# Tuning a minibinder against a nucleotide-binding domain-containing protein

The target is a nucleotide-binding domain-containing protein from Alphaproteobacteria.

Target sequence: MHQPTVLRSLHLQSPTWQNAEHVSRNVQVFAEYCSSQYSITRHRISSGEALPPRGGLWFDVRVNKFQTVPNDCYVRWRITNTGAVAMALNKGCGGFEKPIDAYRRWESLEYRGVHMAEAFIIRKADNRLVGFSDPFYVVIQ

Starting minibinder sequence: DELEDYFFMVRSLLDVPPDDPEAIKEIEAQYGKAAVAATRALIAKGRAAGKSKDEIENELMRKAEQ

Backbone model:
Amino acid sequence: MHQPTVLRSLHLQSPTWQNAEHVSRNVQVFAEYCSSQYSITRHRISSGEALPPRGGLWFDVRVNKFQTVPNDCYVRWRITNTGAVAMALNKGCGGFEKPIDAYRRWESLEYRGVHMAEAFIIRKADNRLVGFSDPFYVVIQ
Amino acid sequence: DELEDYFFMVRSLLDVPPDDPEAIKEIEAQYGKAAVAATRALIAKGRAAGKSKDEIENELMRKAEQ
């Protein structure tokens, strides 16, 4: 995970959006391990599962358990890299990143440590946050 | 659990060409031939009805969640 953006407070980038009247927590991140970004074969990964420092993950997001994100929303991803190696390389917390393919995001597995992926769902009409996920934990060993 | 397993099987089947026997074989190895065959039939029915990938996925998951 190569996207360090360090914010002064808590090493987090400030969002470009405000909260909507209701912000759903019913937002689920899923991950699949692939040997490369374009591999056809994908393997489900559970949050917290140990992975090698090679290949990568496709992250995807669903709402209300397994439903697709409505097309009147857009998604932003926050990848937070932790651990001694990431900190030594000044690649700690990241900023908000766009999806790469539809709502999905690819991240290479490079640094040992515990890393997190979070999905944020923003309504296009007024640029307000309508939902966000719990962290999906990535353990690289 | 079983619902997450079904979700990943559905996604896998929607992401591969329906006439790619090597991809189908790999999915069968992971989820079983019977489950894959039943799910492929539902996907094919949705495609024949003109439904998008997202529409098919949402319908299959709503039904499984009942």

All structures here are computer models, and every effect on binding is predicted from them rather than measured.

## Helix 1 and the target's phenylalanines

The first round changes binder Leu3 to Ser. The leucine sits near the start of helix 1, resting against target Phe66. As far as binding the target goes, the substitution is predicted to be detrimental, so the starting design remains the running best. Serine still touches Phe66, but its small, polar side chain probably covers the aromatic ring less well.

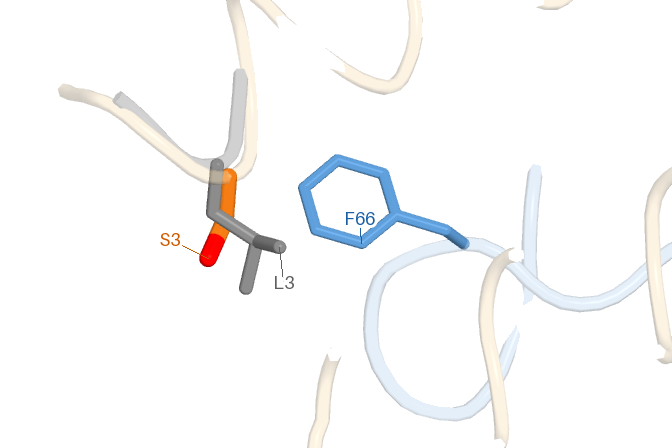
Binder Leu3 to Ser beside target Phe66, with the old side chain in gray, the new one in orange and target residues in blue. Only one of the repeated predictions is pictured each time, with dashes for its possible hydrogen bonds; some don't hold up in repeat predictions, and the text doesn't count them.

The next round changes Phe8 to Ile, further along helix 1, where the ring lies against target Phe30, Glu32 and Arg44. The variant shows a large predicted loss of affinity and is dropped. The model cannot place it reliably on the target. Isoleucine is also hydrophobic, so the likely requirement is shape: a flat ring can spread across these side chains as a short, branched group cannot.

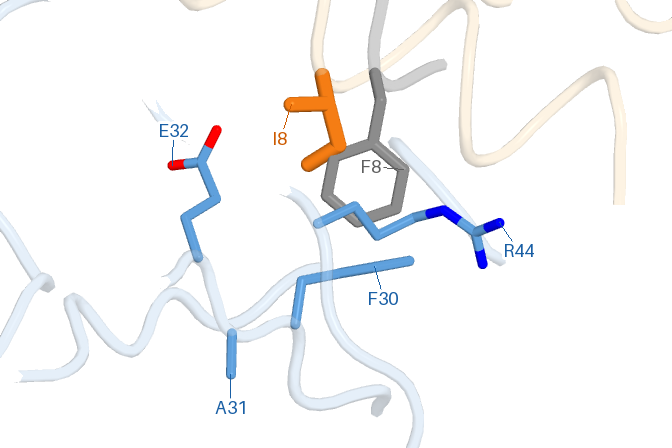
Binder Phe8 to Ile, with target Phe30, Ala31, Glu32 and Arg44.

## Helix 4 near target Arg62

On helix 4, binder Glu57 forms a salt bridge with target Arg62. Changing Glu57 to Asn leaves the design a stronger binder in the prediction, and this variant becomes the running best.

Asn57 hydrogen bonds to target Arg62 and to the backbone of target Phe66, and it lies against target Thr68. Meanwhile, binder Arg62 stops packing against target Gln67, and binder Glu65 leaves target Lys65. A shorter, neutral polar group may fit beside this loop well enough to outweigh the lost charge pair.

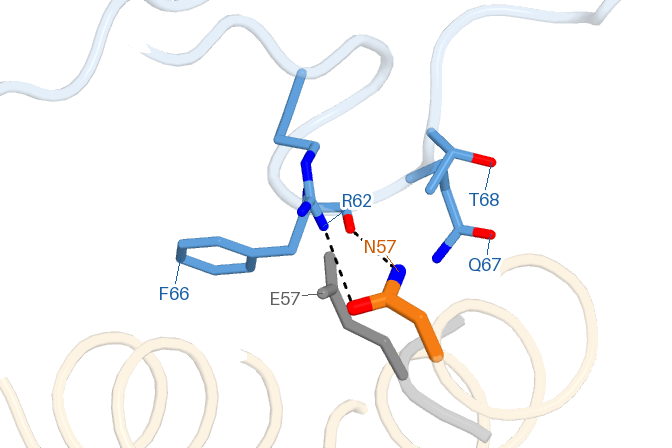
Binder Glu57 to Asn, with target Arg62, Phe66, Gln67 and Thr68.

## Helices 1 and 2 together

This round combines Phe8 to Ala, Asp15 to Gln and Glu26 to Arg. In the running best, Phe8 covers its patch around target Phe30, and Asp15 pairs with target Arg104. Glu26, on helix 2, rests on target Ile40 and hydrogen bonds to target Thr41.

The variant is expected to lose much of its affinity and is set aside. No dependable bound arrangement emerges. Removing the Phe8 ring could be enough, given the isoleucine result, but the three effects cannot be separated.

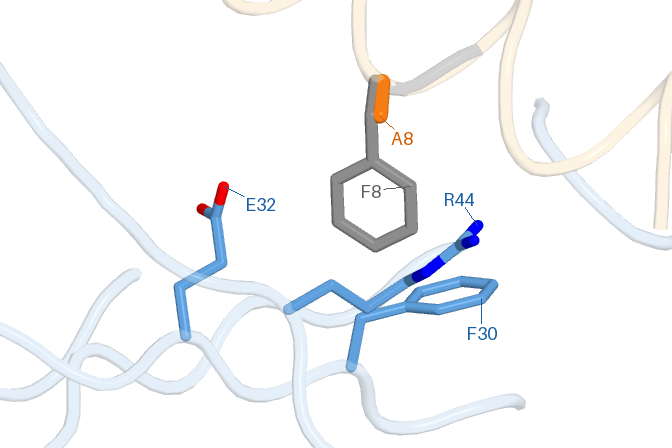
Binder Phe8 to Ala, overlaid on the earlier design's pose, with target Phe30, Glu32 and Arg44.

Next come Leu3 to Trp, Phe8 to Leu and Glu26 to Val, replacing the binder's contacts with target Phe66, the Phe30 patch and the Ile40–Thr41 stretch, respectively. There is reason to expect that this set makes binding much weaker, and the running best stays. Again the binder's position is uncertain. Leucine lacks a flat face, valine cannot make glutamate's side-chain hydrogen bond, and tryptophan adds bulk; any of these might contribute.

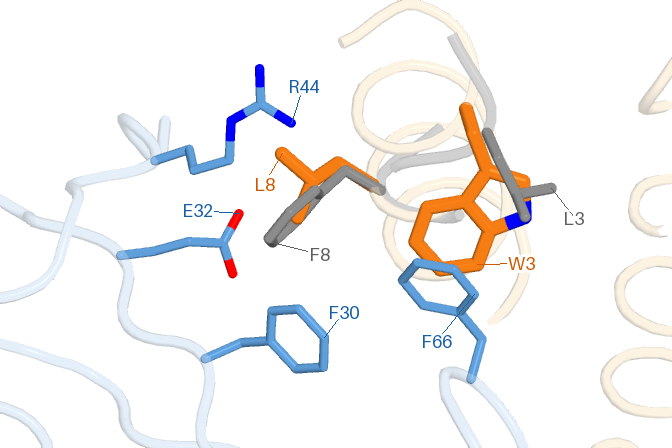
Binder Phe8 to Leu and Leu3 to Trp, overlaid on the earlier design's pose, with target Phe30, Glu32, Arg44 and Phe66.

## Position 57 and the target loop

Binder Asn57, which touches target Arg62, Phe66 and Thr68, now changes to Ser. For binding the target, the substitution is computed to be about neutral, so Asn57 stays.

Serine retains only the hydrogen bond to target Arg62. However, the backbone of binder Asn58 gains a hydrogen bond to target Gln67, and binder Arg11 no longer crowds the similarly charged target Arg62. These shifts may compensate, and they suggest that asparagine's additional contacts are replaceable.

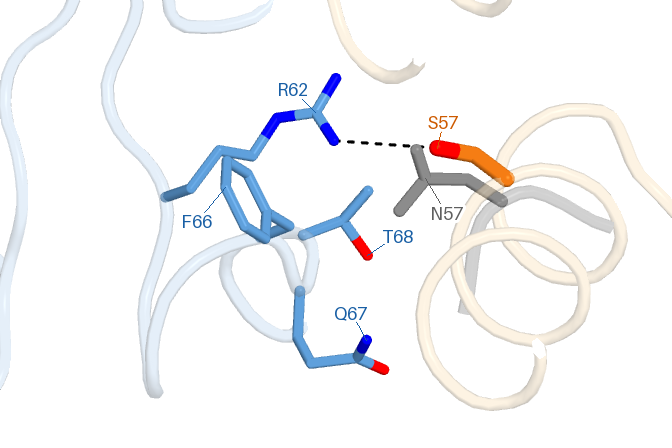
Binder Asn57 to Ser, with target Arg62, Phe66, Gln67 and Thr68.

## The aromatic pair on helix 1

This round makes Phe7 to Ile, Phe8 to Arg and Glu26 to Ile. Phe7 nestles among target Phe30, Arg62 and Phe66, while Phe8 and Glu26 hold the contacts described above. The prediction is a large affinity loss, and none of the three is kept. The model finds no trustworthy placement. Both rings are gone and a positive charge is introduced where Phe8 met target Arg44, so there are several plausible causes.

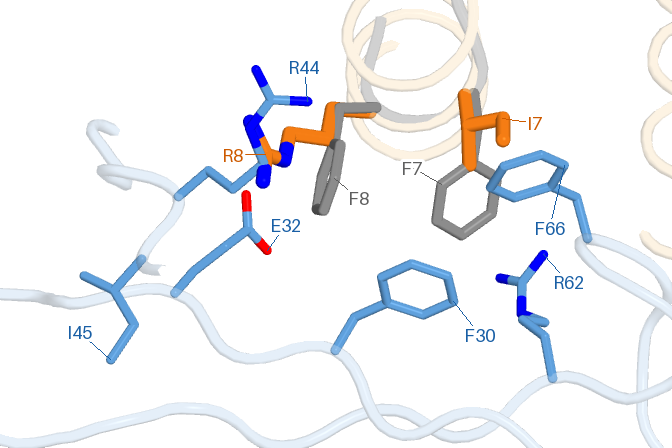
Binder Phe8 to Arg and Phe7 to Ile, overlaid on the earlier design's pose, with target Phe30, Glu32, Arg44, Ile45, Arg62 and Phe66.

The following round makes Phe7 to Ile alone, at the same meeting point of target Phe30, Arg62 and Phe66. It leaves the design a much weaker predicted binder, so Phe7 stays. Isoleucine reaches only Phe66, and binder Glu4 loses its own contact with that ring, although binder Glu65 regains target Lys65. Phenylalanine appears to be needed to span the two target rings and the arginine.

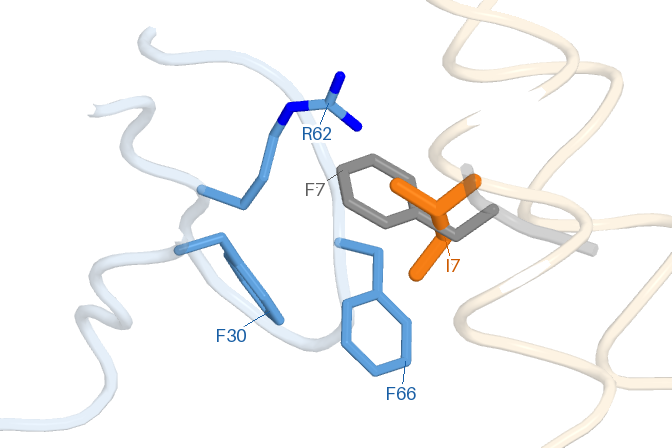
Binder Phe7 to Ile, with target Phe30, Arg62 and Phe66.

## Helix 1 and the target's arginines

Binder Asp5 forms a salt bridge with target Arg44, and changing Asp5 to Arg reverses its charge. The variant is expected to keep roughly the affinity of the running best, which it does not replace. Arg5 only grazes Arg44. The original bridge probably contributes little, as is common when water can compete for both charges.

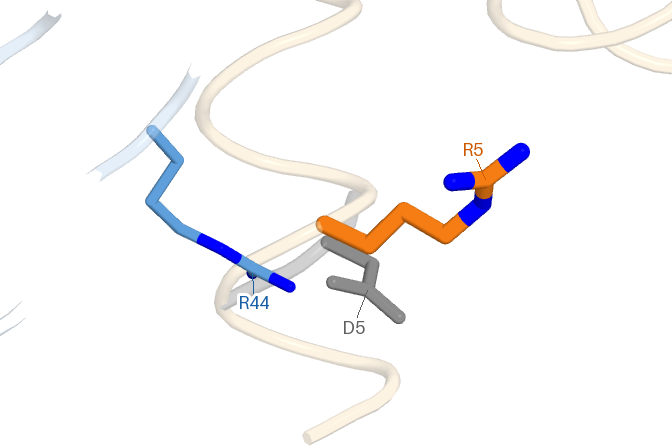
Binder Asp5 to Arg, with target Arg44.

The next round pairs Asp5 to Arg with Ser12 to Arg. Asp5 starts with its bridge to target Arg44, whereas Ser12 has no consistent partner. The models give reason to expect binding that is neither stronger nor weaker, and the running best is unchanged.

Arg5 again just brushes Arg44. Arg12 reaches the backbone of target Ile40 with a hydrogen bond and lies along target Arg42, but binder Asn57 loses its bond to target Arg62. The gains and losses may simply cancel.

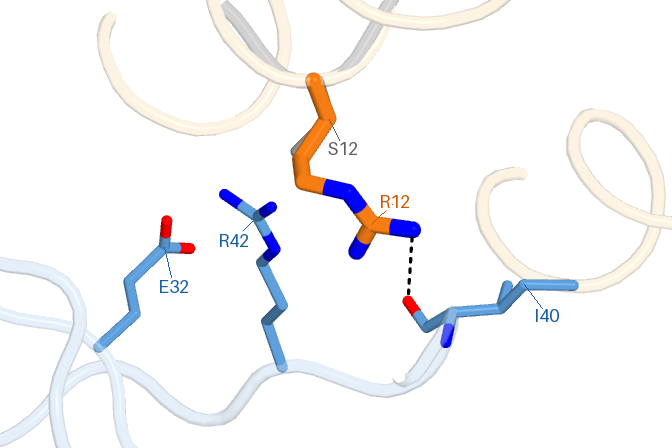
Binder Ser12 to Arg, with target Glu32, Ile40 and Arg42.

Now Asp5 to Ala, Phe8 to Tyr and Glu65 to Lys are made together. Asp5 and Phe8 both meet target Arg44, with Phe8 also covering target Phe30 and Glu32. Glu65, on helix 4, only skims target Asn64, Lys65 and Phe66. The combination is predicted to be highly detrimental to binding and is discarded.

The binder shifts on the target. Tyr8 retains only Arg44, Ala5 has no regular contact, and binder Lys65 hardly reaches target Lys65. Binder Asp15 loses target Arg104, and binder Asn57 loses target Arg62 and Thr68. Tyrosine's hydroxyl may be hard to accommodate, though this round does not isolate it.

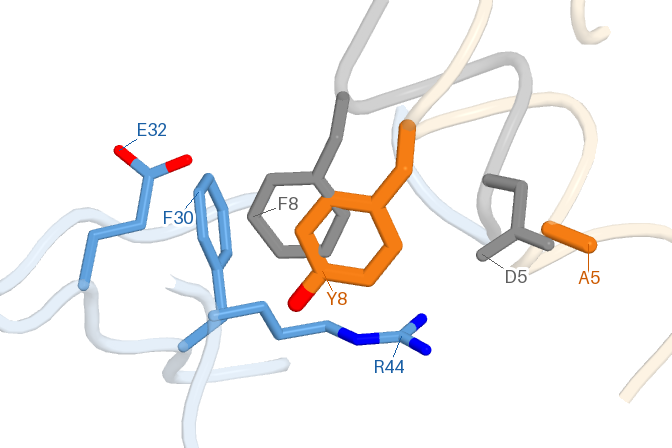
Binder Phe8 to Tyr and Asp5 to Ala, with target Phe30, Glu32 and Arg44.

The next substitutions are Arg11 to Asn and Ser12 to Arg. Binder Arg11 makes salt bridges with target Glu32 and Asp60, but also sits close to the positive charges of target Arg42, Arg62 and Arg104. Ser12 has no steady contact. The variant shows a predicted affinity gain and becomes the running best.

Asn11 hydrogen bonds to target Arg62, while binder Asn57 gives up its bond there. Arg12 bonds to the target Ile40 backbone and packs along target Arg42 despite their like charges. Binder Arg62 also settles against target Gln67, and binder Glu65 against target Phe66. Since Arg12 brought no gain alongside Arg5, relief of repulsion at position 11 is a plausible explanation, but Asn11 is not tested alone.

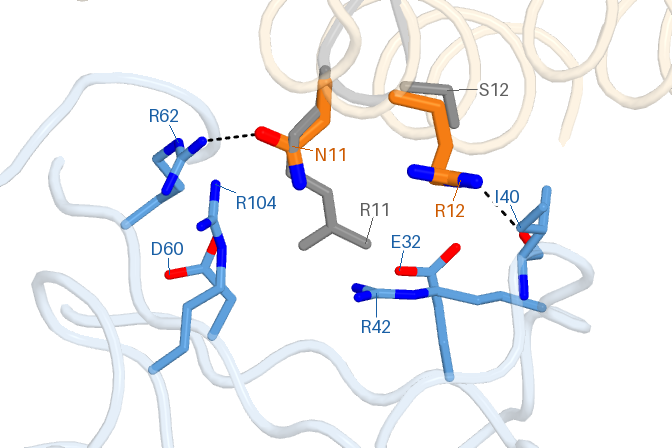
Binder Arg11 to Asn and Ser12 to Arg, with target Glu32, Ile40, Arg42, Asp60, Arg62 and Arg104.

## Around target Phe66, Gln67 and Thr68

This round changes binder Glu4 to Ala, Asn58 to Ser and Arg62 to Gln. Glu4 lies against target Phe30, Arg44 and Phe66 and forms a salt bridge with Arg44. Asn58 rests on target Gln67 and hydrogen bonds to the backbone and side chain of target Thr68. Binder Arg62 both packs against and hydrogen bonds to Gln67.

The substitutions leave the design a far weaker binder in the model and are not kept. All three shorter side chains make only glancing contact, and binder Asn57 loses the target Phe66 backbone. A new contact between binder Ala23 and target Ile40 apparently cannot make up for this. Lost reach is the likely problem, though no single position can be blamed.

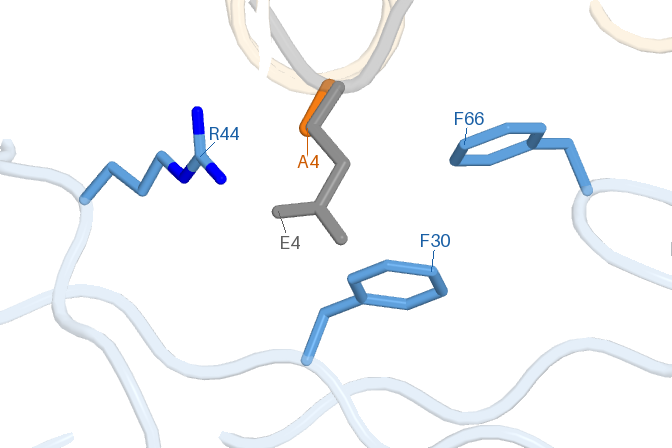
Binder Glu4 to Ala, with target Phe30, Arg44 and Phe66.

Next, Phe7 to Met accompanies Asn58 to Ile. Phe7 spans target Phe30, Arg62 and Phe66, while Asn58 holds target Gln67 and Thr68. This variant is predicted to lose a great deal of affinity, so the running best stands. Its placement is too uncertain for contacts to be read. Methionine lacks a rigid ring and isoleucine has no polar group to offer Thr68; either could matter.

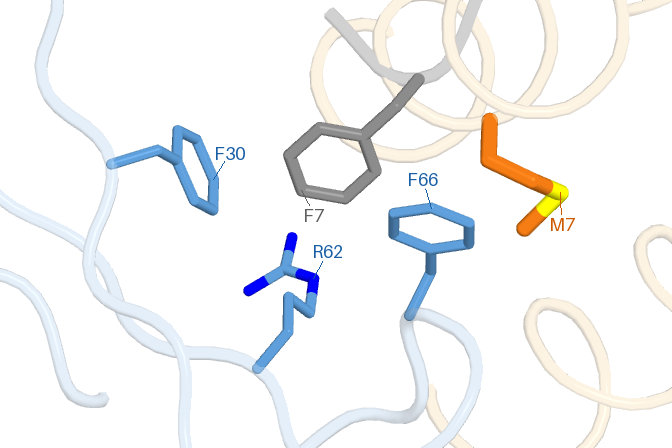
Binder Phe7 to Met, with target Phe30, Arg62 and Phe66.

Binder Met61, on helix 4, packs against target Phe66 and now changes to Val. There is reason to expect that this makes binding much weaker, and Met61 is retained. Valine still touches Phe66, but binder Glu65 loses that ring, and binder Gln30 loses a hydrogen bond to the target Arg42 backbone. A short, branched side chain, less suited to a helix, may unsettle how the whole binder sits.

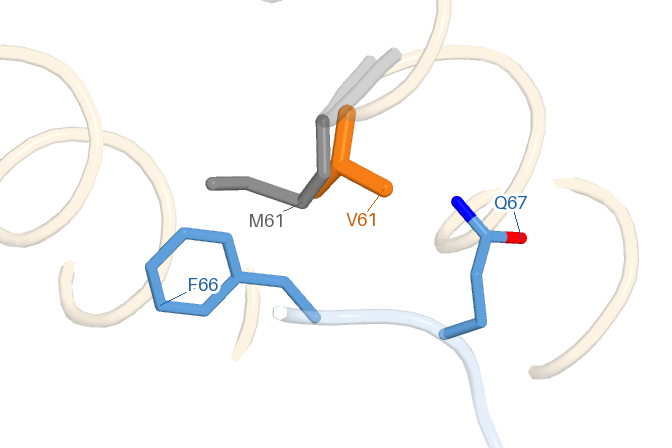
Binder Met61 to Val, with target Phe66 and Gln67.

## Across helices 1, 2 and 4

This round combines Asp5 to Arg, Pro21 to Ala and Asn57 to Ser. Asp5 pairs with target Arg44, and Pro21 on helix 2 has no regular target contact. Asn57 bonds to the target Phe66 backbone and touches target Thr68. As far as binding goes, the combination is predicted to be beneficial, and it becomes the running best.

Neither Arg5 nor Ala21 touches the target consistently, while Ser57 hydrogen bonds to target Arg62. Binder Ala23 and Ile27 now rest on target Ile40, and binder Asn58 packs against Thr68. Replacing proline might let helix 2 sit closer. However, Ala21 is not tested alone, and the other two substitutions, each neutral earlier, may act differently in this background.

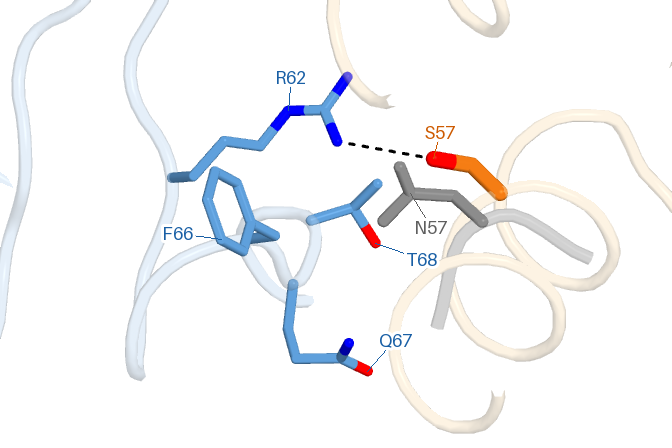
Binder Asn57 to Ser, with target Arg62, Phe66, Gln67 and Thr68.

Binder Arg62, which lies against target Gln67 and hydrogen bonds to it, changes to Leu. The variant shows predicted parity in affinity, so the arginine stays. Leucine keeps the packing without the hydrogen bond, suggesting that surface contact matters more here than charge.

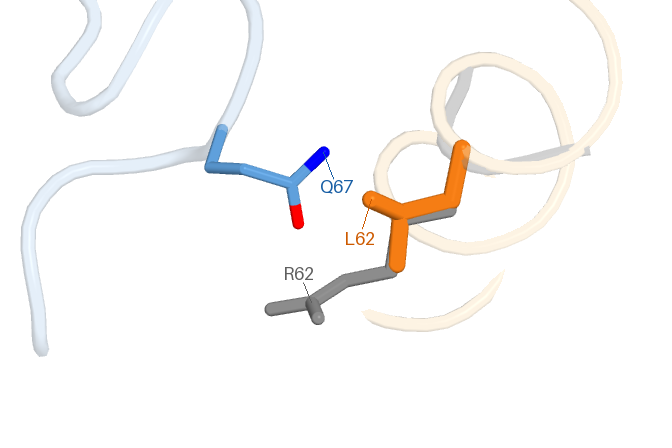
Binder Arg62 to Leu, with target Gln67.

## The resulting complex

The best design overall carries Asp5 to Arg, Arg11 to Asn, Ser12 to Arg, Pro21 to Ala and Glu57 to Ser, the last by way of Asn. It is predicted to bind far more strongly than the starting design, and its interface is modelled with confidence.

Final minibinder sequence: DELERYFFMVNRLLDVPPDDAEAIKEIEAQYGKAAVAATRALIAKGRAAGKSKDEISNELMRKAEQ

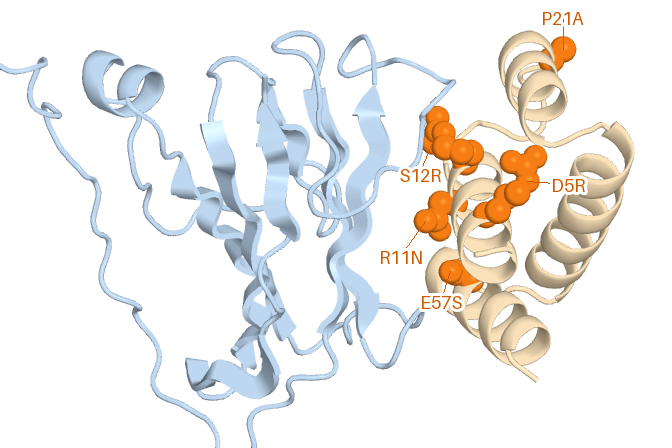
The final complex, with the target in pale blue, the binder in pale orange and side chains that differ from the start as orange spheres.

## What the target asks of a binder

The predictions favor a hydrophobic core around target Phe30 and Phe66: phenylalanine at binder positions 7 and 8, a long, flexible methionine at 61 and leucine at 3. They disfavor isoleucine at 7 or 8, valine at 61 and serine at 3. Every variant lacking either phenylalanine fares much worse.

Near target Arg62, they favor small, neutral hydrogen-bonding residues: Asn or Ser at binder position 57, and Asn at 11, as tested together with Arg12 reaching the target Ile40 backbone. A positive charge amid the target's arginines at position 11 seems best avoided, even when it makes salt bridges.

The models also support keeping binder Glu4 by target Arg44, Asp15 by target Arg104, Glu26 by target Thr41 and Asn58 by target Thr68, although these are only ever changed in combinations. Binder positions 5 and 62 appear more forgiving: the first accepts either charge, and the second accepts arginine or leucine against target Gln67.